# Substitutions in a nanobody designed against toluene monooxygenase

Target, a toluene monooxygenase sequence from a Rhodocyclaceae bacterium: MSAFPFISNFQGDFLLQLVVSDVNANMDEVAESAAYHSVGRRVAPQPGKIVRVRKAGEADFFPRQLKVADSGLKPMDCLEFIFANPE

Starting binder, a nanobody (VHH): QVQLVESGGGLVQPRGSLRLSCAASGFTFPIYKFSWYRQAPGKEREMVSTIYALSGNINYSDSVKGRFTISRDNAKNTVYLHMNSLKPEDTAVYYCNAKDFSGDPWGQGTQVTVSS

This is the structural model for those sequences.
């Protein structure tokens, strides 16, 4: 178990959240961890959508199966979480 | 205590369809991840599909992608596996698995048999 802390900038949330995940988590798992702190709290669920992950300030989303350990992310990086249409 | 009850298994002809159900009850925290696994005789249990509760993200194994669809009914705390275009190699016991903070419960399994 290797903790990976990050700053969650979740679409629709007015608060940034410190979230802890695992370096072995893939981006779907990172998205679920972030959603736990935002969705159903300050952010309404969006049925029919999925949540994609990108580094703050970058345009491209990470592949969903990419692990944190393989992503080049550093602890305390800010990640954006965006509702998107399924593929 | 958390209980998972699978249903919907049976005998079906090739290219047929089945819908499996997994009803969850007795949990203290929301289940954040439901998965379907299957185990054919003489093989290891393998992941079939996963659905996440809050993000809505879904994953399928390559062997079922395009043929199986996982869905979730939050009002009933039930997860479904819609299986289409069934093949003899889909014959297995299908297990529902849920993940929350208290444990990693499994259902009893439901047999799916596709006649060859």
């Amino acid at each position: 178990m290797s903790a990976f802390p990050f700053i969650s900038n979740f679409q629709g949330d007015f608060l940034l959240q410190l979230v802890v995940s695992d370096v072995n988590a893939n981006m779907d798992e990172v998205a679920e961890s972030a959603a736990y702190h935002s969705v159903g709290r300050r952010v309404a669920p969006q049925p029919g959508k999925i949540v994609r992950v990108r580094k703050a300030g970058e345009a491209d989303f990470f592949p969903r199966q990419l692990k944190v350990a393989d992503s080049g992310l550093k602890p305390m990086d800010c990640l954006e979480f965006i509702f998107a249409n399924p593929e | 205590q958390v209980q998972l009850v699978e249903s919907g298994g049976g005998l079906v002809q090739p290219r047929g369809s089945l819908r499996l159900s997994c009803a969850a009850s007795g949990f203290t925290f929301p289940i954040y991840k439901f998965s379907w696994y299957r185990q054919a005789p003489g093989k290891e249990r393998e992941m079939v599909s996963t659905i996440y509760a809050l993000s809505g993200n879904i994953n399928y194994s390559d062997s079922v992608k395009g043929r199986f669809t996982i869905s979730r009914d939050n009002a009933k705390n039930t997860v479904y596996l819609h299986m289409n275009s069934l093949k003899p190699e889909d014959t297995a016991v299908y297990y529902c698995n849920a993940k929350d903070f208290s444990g990693d419960p499994w259902g009893q399994g439901t047999q799916v048999t596709v006649s060859s």

The site centers on a helical stretch of the target containing the acidic D28, E29 and E32, alongside A31, A35 and Y36. Nearby lie I50 and V51 on a strand, and K49, R64 and Q65 in loops. Numbering is sequential along each chain, without an antibody numbering scheme.

The starting nanobody binds in the model mainly through CDR2. Its Y52 rests against the target's acidic residues, positions 53 to 55 make backbone hydrogen bonds to the target's E32, and N57 and I58 reach the target's D28 and R64, respectively. From CDR3, F101 meets the target's Y36.

All structures and binding effects here are computed, and experiments would be needed to confirm them. Each variant is compared with the working design, the best so far. Substitutions always refer to the binder.

## Y32L

Y32L ranks worse than the starting design. This CDR1 tyrosine only grazes the target's E32, yet with leucine the complex cannot be modelled confidently. So marginal a contact does not explain the result, and tyrosine stays.

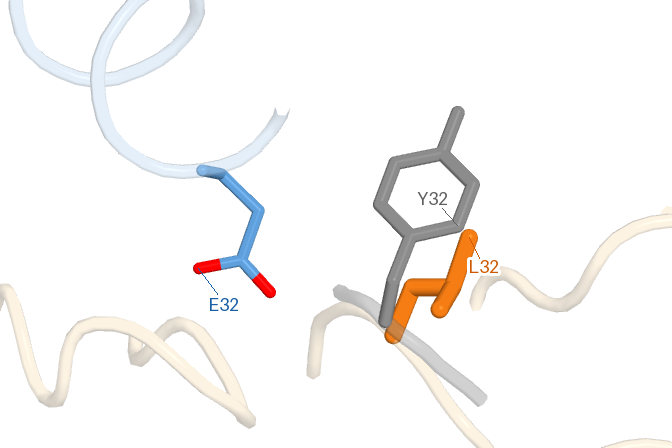
Y32L beside the target's E32, with the old side chain gray, the new one orange and target residues blue. Each close-up shows one of several predicted models, with close polar atoms joined by dashes; a bond that most other predictions lack is treated as absent in the text.

## Y32R/L54A/S55Y/N59D

This combination is computed to be unfavorable and is dropped. L54A trims a side chain lying across the target's E32, A35 and Y36, while S55Y puts a large ring beside the target's V51. Either could disturb CDR2, but no reliable pose emerges, and the charges added at 32 and 59 may also contribute.

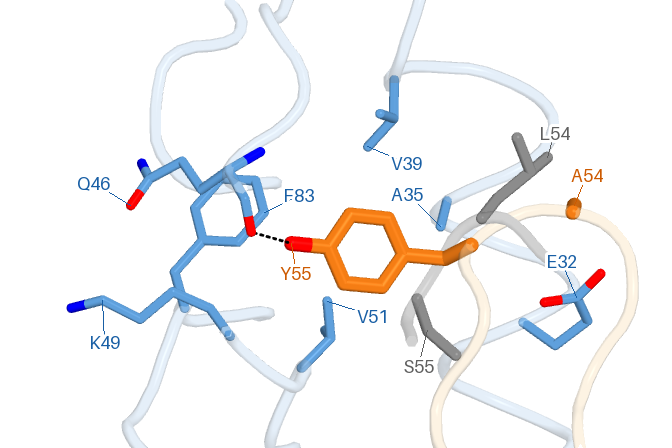
S55Y and L54A with target residues including E32, A35 and V51.

## Y32S/L54G/G56P/N57D

These substitutions rank lower, leaving the starting design in place. Glycine removes the packing side chain at 54, proline restricts the loop's backbone, and N57D places a negative charge where asparagine hydrogen-bonds to the target's acidic D28. The binder's placement becomes uncertain, so these explanations remain inferences.

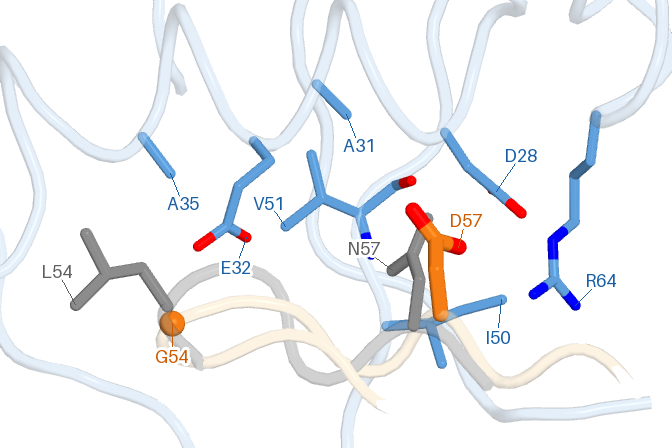
N57D and L54G laid onto the earlier pose, near the target's D28, E32 and A35.

## A53I/S55A

A53I/S55A is predicted to improve binding and becomes the working design. Both CDR2 positions keep their backbone hydrogen bonds to the target's E32. Alanine at 55 gives up serine's additional bond to that glutamate, but packs against the target's A31 and E32 as well as V51. The binder's Y52 also gains a hydrogen bond to the target's E29.

A methyl group plausibly suits the nonpolar surface of the target's A31 and V51. Isoleucine adds no contact, though it could shape the loop, and the two effects cannot be separated.

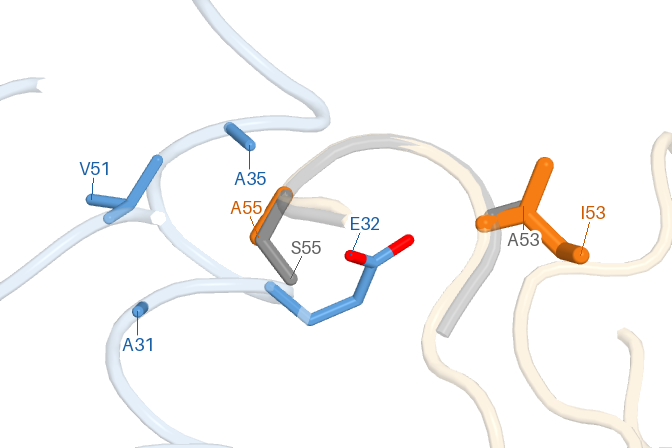
S55A and A53I with the target's A31, E32, A35 and V51.

## I53N/A55F/N59S/F101V

This variant ranks far worse and is discarded. Phenylalanine may be too large for the space alanine occupies at 55. The variant also alters N59, now hydrogen-bonded to the target's Q65, and removes the F101 ring from the target's Y36. Without a dependable pose, no single cause can be assigned.

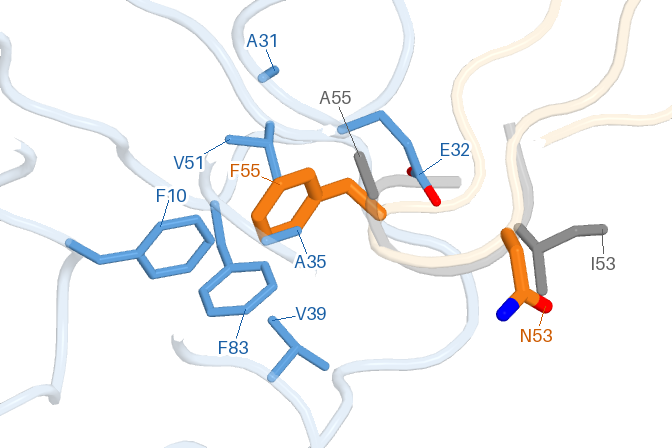
A55F and I53N overlaid on the earlier pose, near the target's A31, E32 and V51.

## Y32R/Y52K/A55Q/F101M

These changes are predicted to be strongly deleterious and are not kept. Arginine and lysine might seem natural partners for an acidic helix, but they replace tyrosines that pack against it. Position 55 also grows and F101 loses its ring. The model finds no convincing arrangement, so added positive charge is not sufficient in this combination.

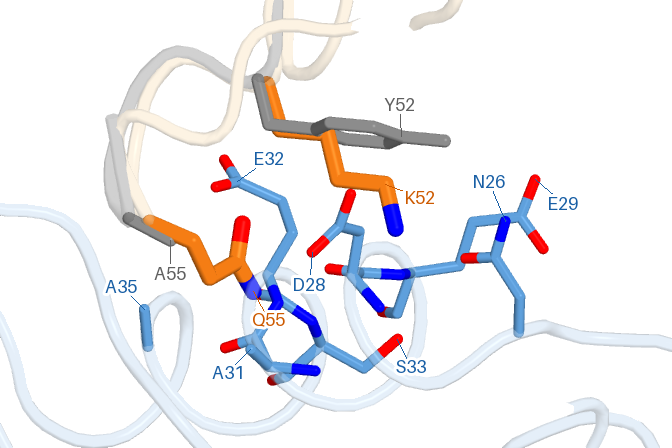
A55Q and Y52K placed on the earlier pose, with the target's D28, E29, A31 and E32.

## L54W

L54W ranks better and joins the working design. Like leucine, tryptophan lies against the target's E32, A35 and Y36 and keeps the backbone hydrogen bond to E32. Its broad ring probably covers this patch more fully, which would outweigh the lost packing between the binder's A55 and the target's E32.

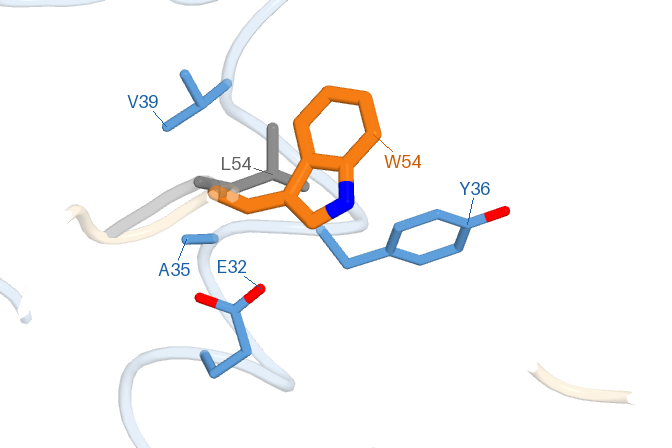
L54W with the target's E32, A35, Y36 and V39.

## Y52H

Binding is predicted to be impaired by Y52H, so tyrosine is retained. Histidine still packs against the target's D28, E29 and E32, but the hydrogen bond to E29 disappears. The shorter side chain may be unable to supply a polar group where the tyrosine hydroxyl sits.

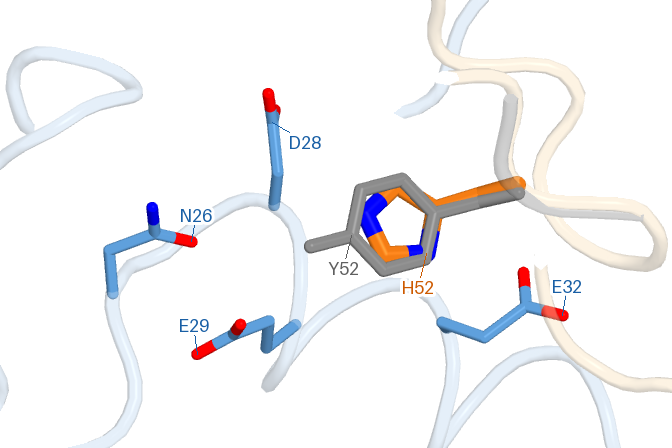
Y52H among the target's N26, D28, E29 and E32.

## Y52K/F101Y

Y52K/F101Y ranks far lower and is set aside. Flexible lysine replaces the flat ring on the target's acidic cluster, and a hydroxyl is added to the ring beside the target's Y36. No trustworthy pose results. Y52K is the more drastic chemical change, but it is not tested alone.

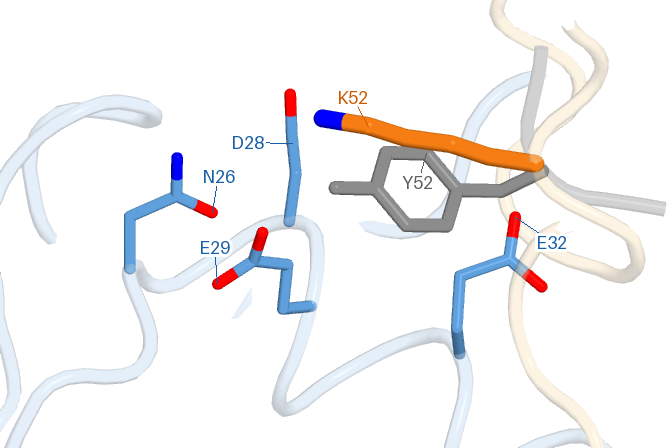
Y52K near the target's N26, D28, E29 and E32.

## W54Y/A55K

This pair is computed to be highly unfavorable and is not adopted. Position 54 stays aromatic, while 55 acquires a long, charged side chain beside the target's nonpolar A31 and V51. Crowding at 55 is a reasonable suspicion, although the pose is unresolved and tyrosine may share the responsibility.

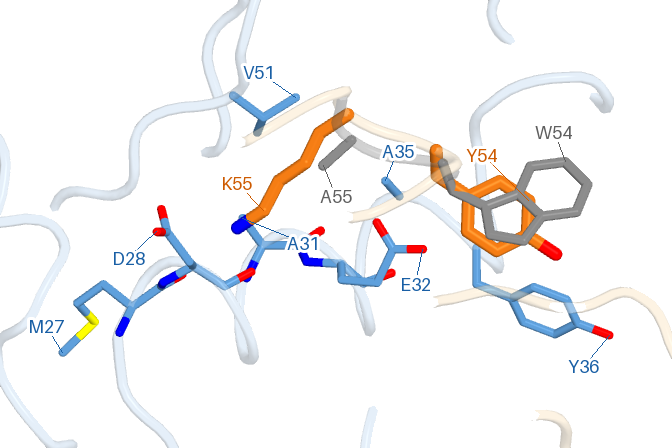
A55K and W54Y superposed on the earlier pose, with the target's A31, E32, Y36 and V51.

## Y32L with A53I/L54W/S55A present

Y32L ranks higher in this background and is carried forward. The binder's tyrosine packs against the target's E32, whereas leucine meets the target's Y36, a natural partner for a hydrophobic side chain.

The same substitution ranks worse in the starting design. The intervening CDR2 changes may position CDR1 differently or hold the complex more steadily. A substitution's value depends on the sequence around it.

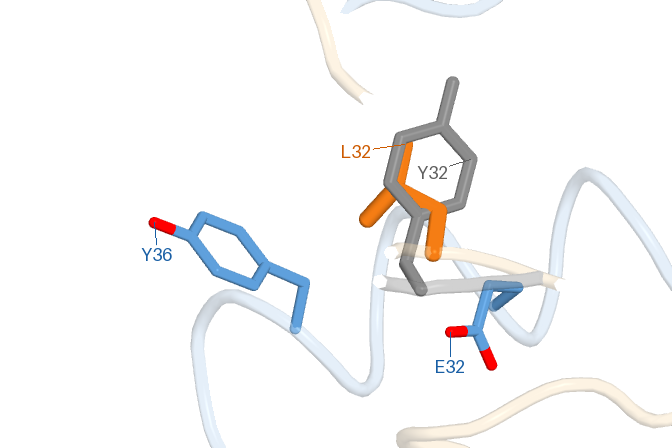
Y32L with the target's E32 and Y36.

## Y52F/W54L

Y52F/W54L ranks much worse, and the working design stands. Both positions keep their target partners, so the contacts alone do not explain the drop. Returning to leucine reverses an earlier gain and probably reduces coverage of the helix. Losing the hydroxyl at 52 may also matter, although Y52 no longer shows its hydrogen bond to the target's E29 in this background.

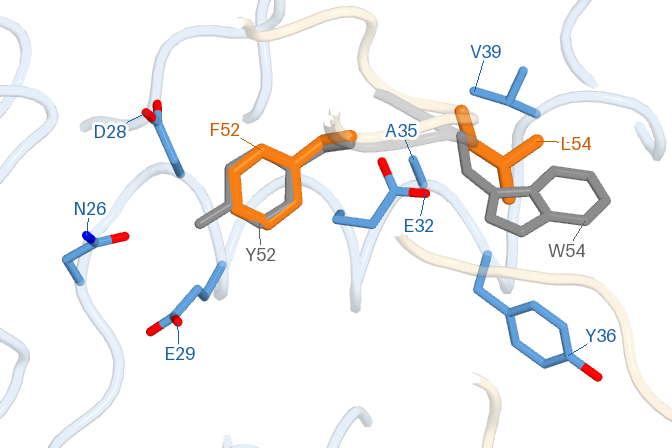
W54L and Y52F with target residues including D28, E29, E32 and Y36.

## L32N/I53H/G56Y/N57I

A large loss of binding is predicted for this set, which is rejected. L32N makes a contact with the target's Y36 polar, and G56Y adds bulk near the target's K49 and I50. N57I removes an amide suited to hydrogen bonding with the target's D28 and the backbone of its V51. No clear pose is available to distinguish these possible costs.

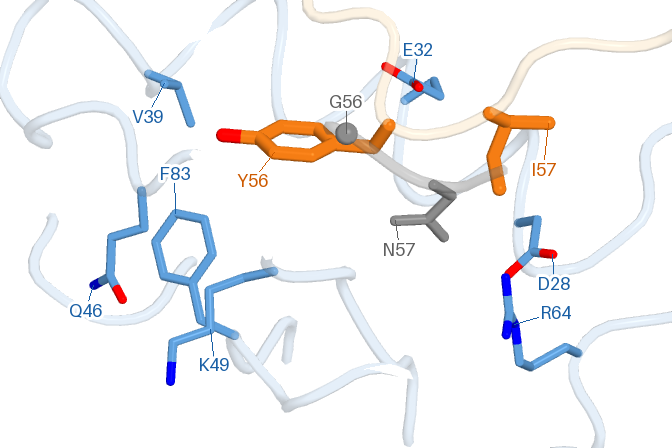
G56Y and N57I near target residues including D28, E32 and K49.

## W54F/S102D

W54F/S102D is predicted to be neutral, so the working design is unchanged. Phenylalanine reproduces tryptophan's contacts with the target's E32, A35 and Y36, suggesting that a single aromatic ring suffices. Position 102, in CDR3, has no stable contact with the target as either serine or aspartate.

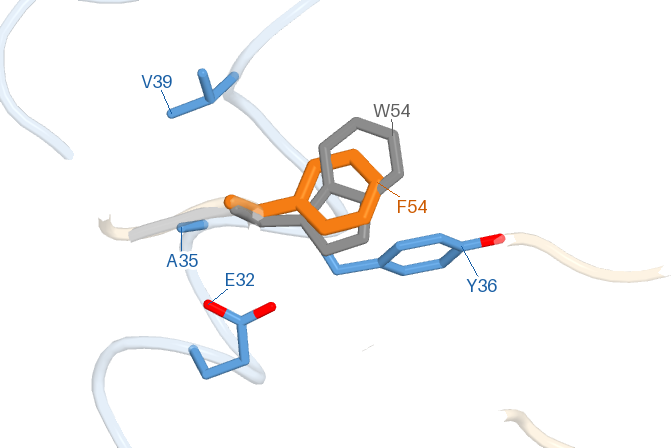
W54F with the target's E32, A35, Y36 and V39.

## P30E/I53V/N57D/F101Y

This variant ranks far lower and goes no further. The binder's P30 and F101 both touch the target's Y36, and both become more polar. N57D again risks repulsion from the target's D28. The complex is poorly defined, so the mild I53V cannot be judged separately.

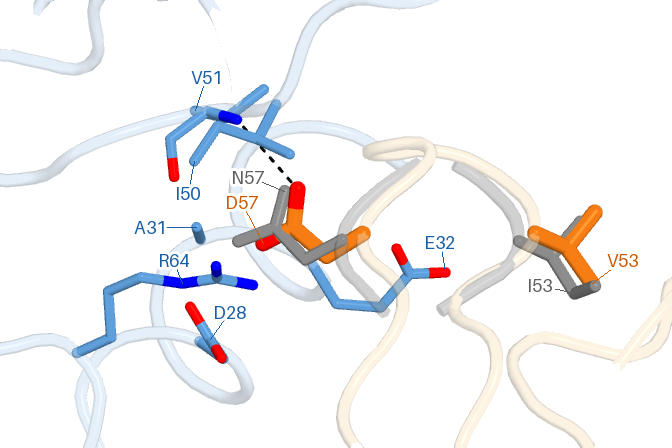
N57D and I53V with target residues including D28, E32 and V51.

## P30F/Y52K/A55Y/F101T

The combination is computed to be very unfavorable and is left behind. It changes the binder's P30 and F101 around the target's Y36, removes the ring at 52 and enlarges 55. Although no credible pose is found, the result fits a pattern: every variant with lysine at 52 or a large residue at 55 ranks lower.

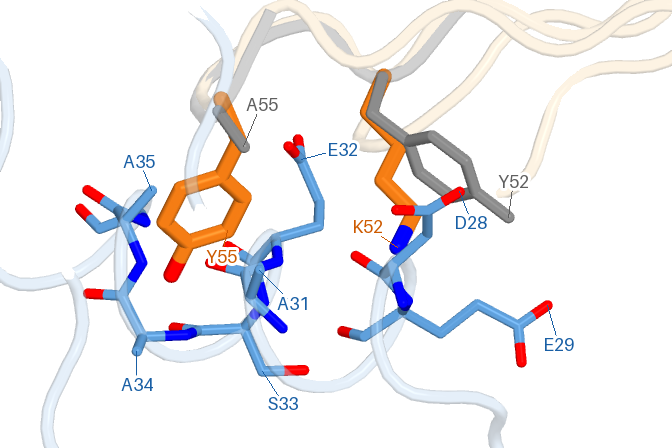
A55Y and Y52K laid onto the earlier pose, near the target's D28, E29, A31 and E32.

## K33S/W54F/S102D/G103L

These substitutions are predicted to be beneficial and enter the working design together. K33S removes a CDR1 salt bridge to the target's E29, but the binder's K99 forms one instead. The binder's L32 adds packing against the target's E32, while N59 loses a hydrogen bond to the target's D28. F54 keeps tryptophan's contacts.

Since W54F/S102D alone ranks about the same, the gain probably involves K33S, G103L or both. Positions 33, 102 and 103 now have no steady target contact, so the effect may be indirect, through loop arrangement.

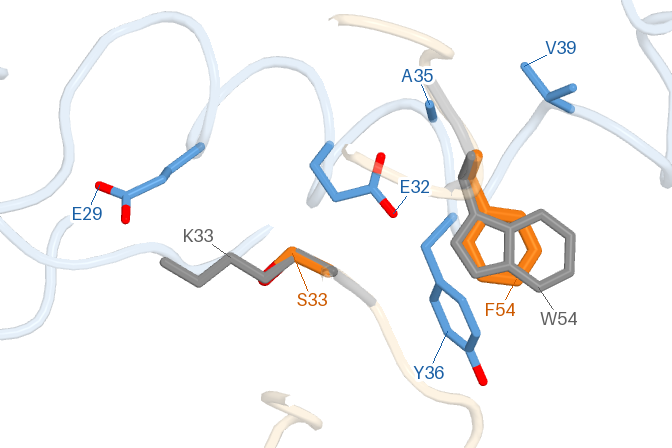
W54F and K33S with the target's E29, E32, A35, Y36 and V39.

## L32I/Y52I/F54G/G56I

This set ranks far worse and is not retained. It strips away both CDR2 rings that lie on the target's helix and puts a branched side chain at 56. Lost packing and a distorted loop are plausible causes, but the predicted pose is too uncertain to tell.

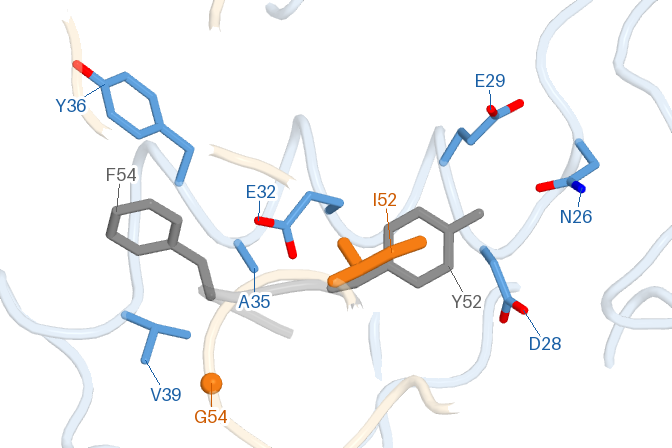
Y52I and F54G overlaid on the earlier pose, with target residues including D28, E29, E32 and Y36.

## G56W

G56W is predicted to impair binding severely, so glycine remains. Glycine only brushes the target's E32, K49 and I50, whereas tryptophan packs against the target's P47. That new contact does not compensate. The loop may need glycine's backbone freedom, or may lack room for a large side chain.

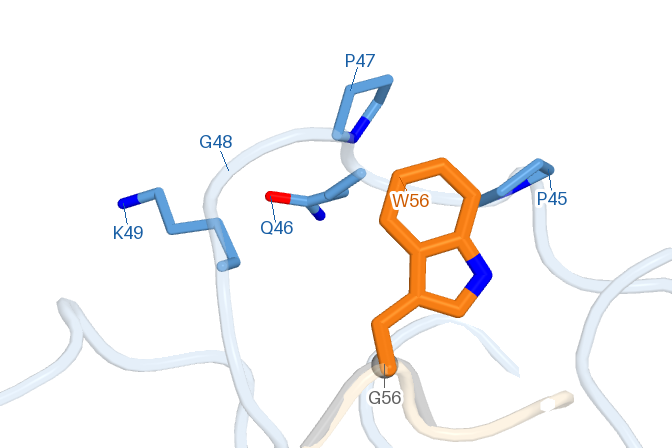
G56W beside the target's P45, Q46, P47, G48 and K49.

## The resulting design

The best design overall carries Y32L/K33S/A53I/L54F/S55A/S102D/G103L. It ranks far better than the start, and its interface is predicted with confidence.

Final sequence: QVQLVESGGGLVQPRGSLRLSCAASGFTFPILSFSWYRQAPGKEREMVSTIYIFAGNINYSDSVKGRFTISRDNAKNTVYLHMNSLKPEDTAVYYCNAKDFDLDPWGQGTQVTVSS

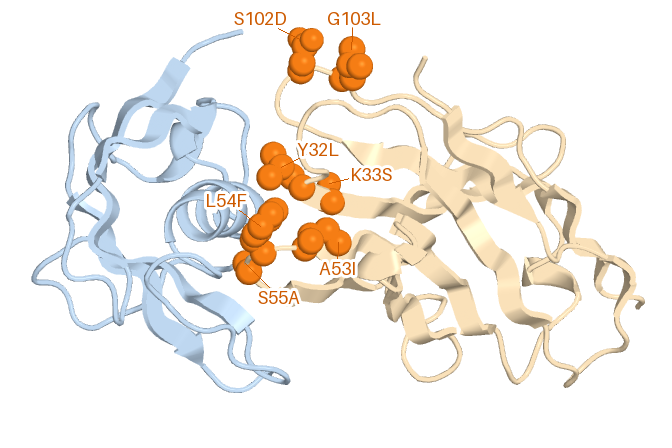
The final complex, with the target pale blue, the binder pale orange and side chains that differ from the start as orange spheres.

## What this target wants from a binder

The predictions favor a CDR2 loop whose backbone at 53 to 55 hydrogen-bonds to the target's E32. Around that anchor, they favor tyrosine at 52 over the target's acidic cluster, phenylalanine or tryptophan at 54 against its A35 and Y36, a small alanine at 55 against its A31 and V51, and glycine at 56. The binder's N57 supplies a neutral amide for the target's D28 and V51 backbone, and I58 makes a backbone hydrogen bond to the target's R64.

Outside CDR2, the preferred design surrounds the target's Y36 with the nonpolar P30, L32 and F101, with leucine favored only after the CDR2 changes. The binder's K99 pairs with the target's E29.

The predictions disfavor histidine at 52 and tryptophan at 56. Evidence from combined substitutions also argues against lysine at 52, very small residues at 54, large ones at 55 and an acid at 57. Overall, they favor close packing on this acidic helix, with the CDR2 backbone hydrogen bonds preserved.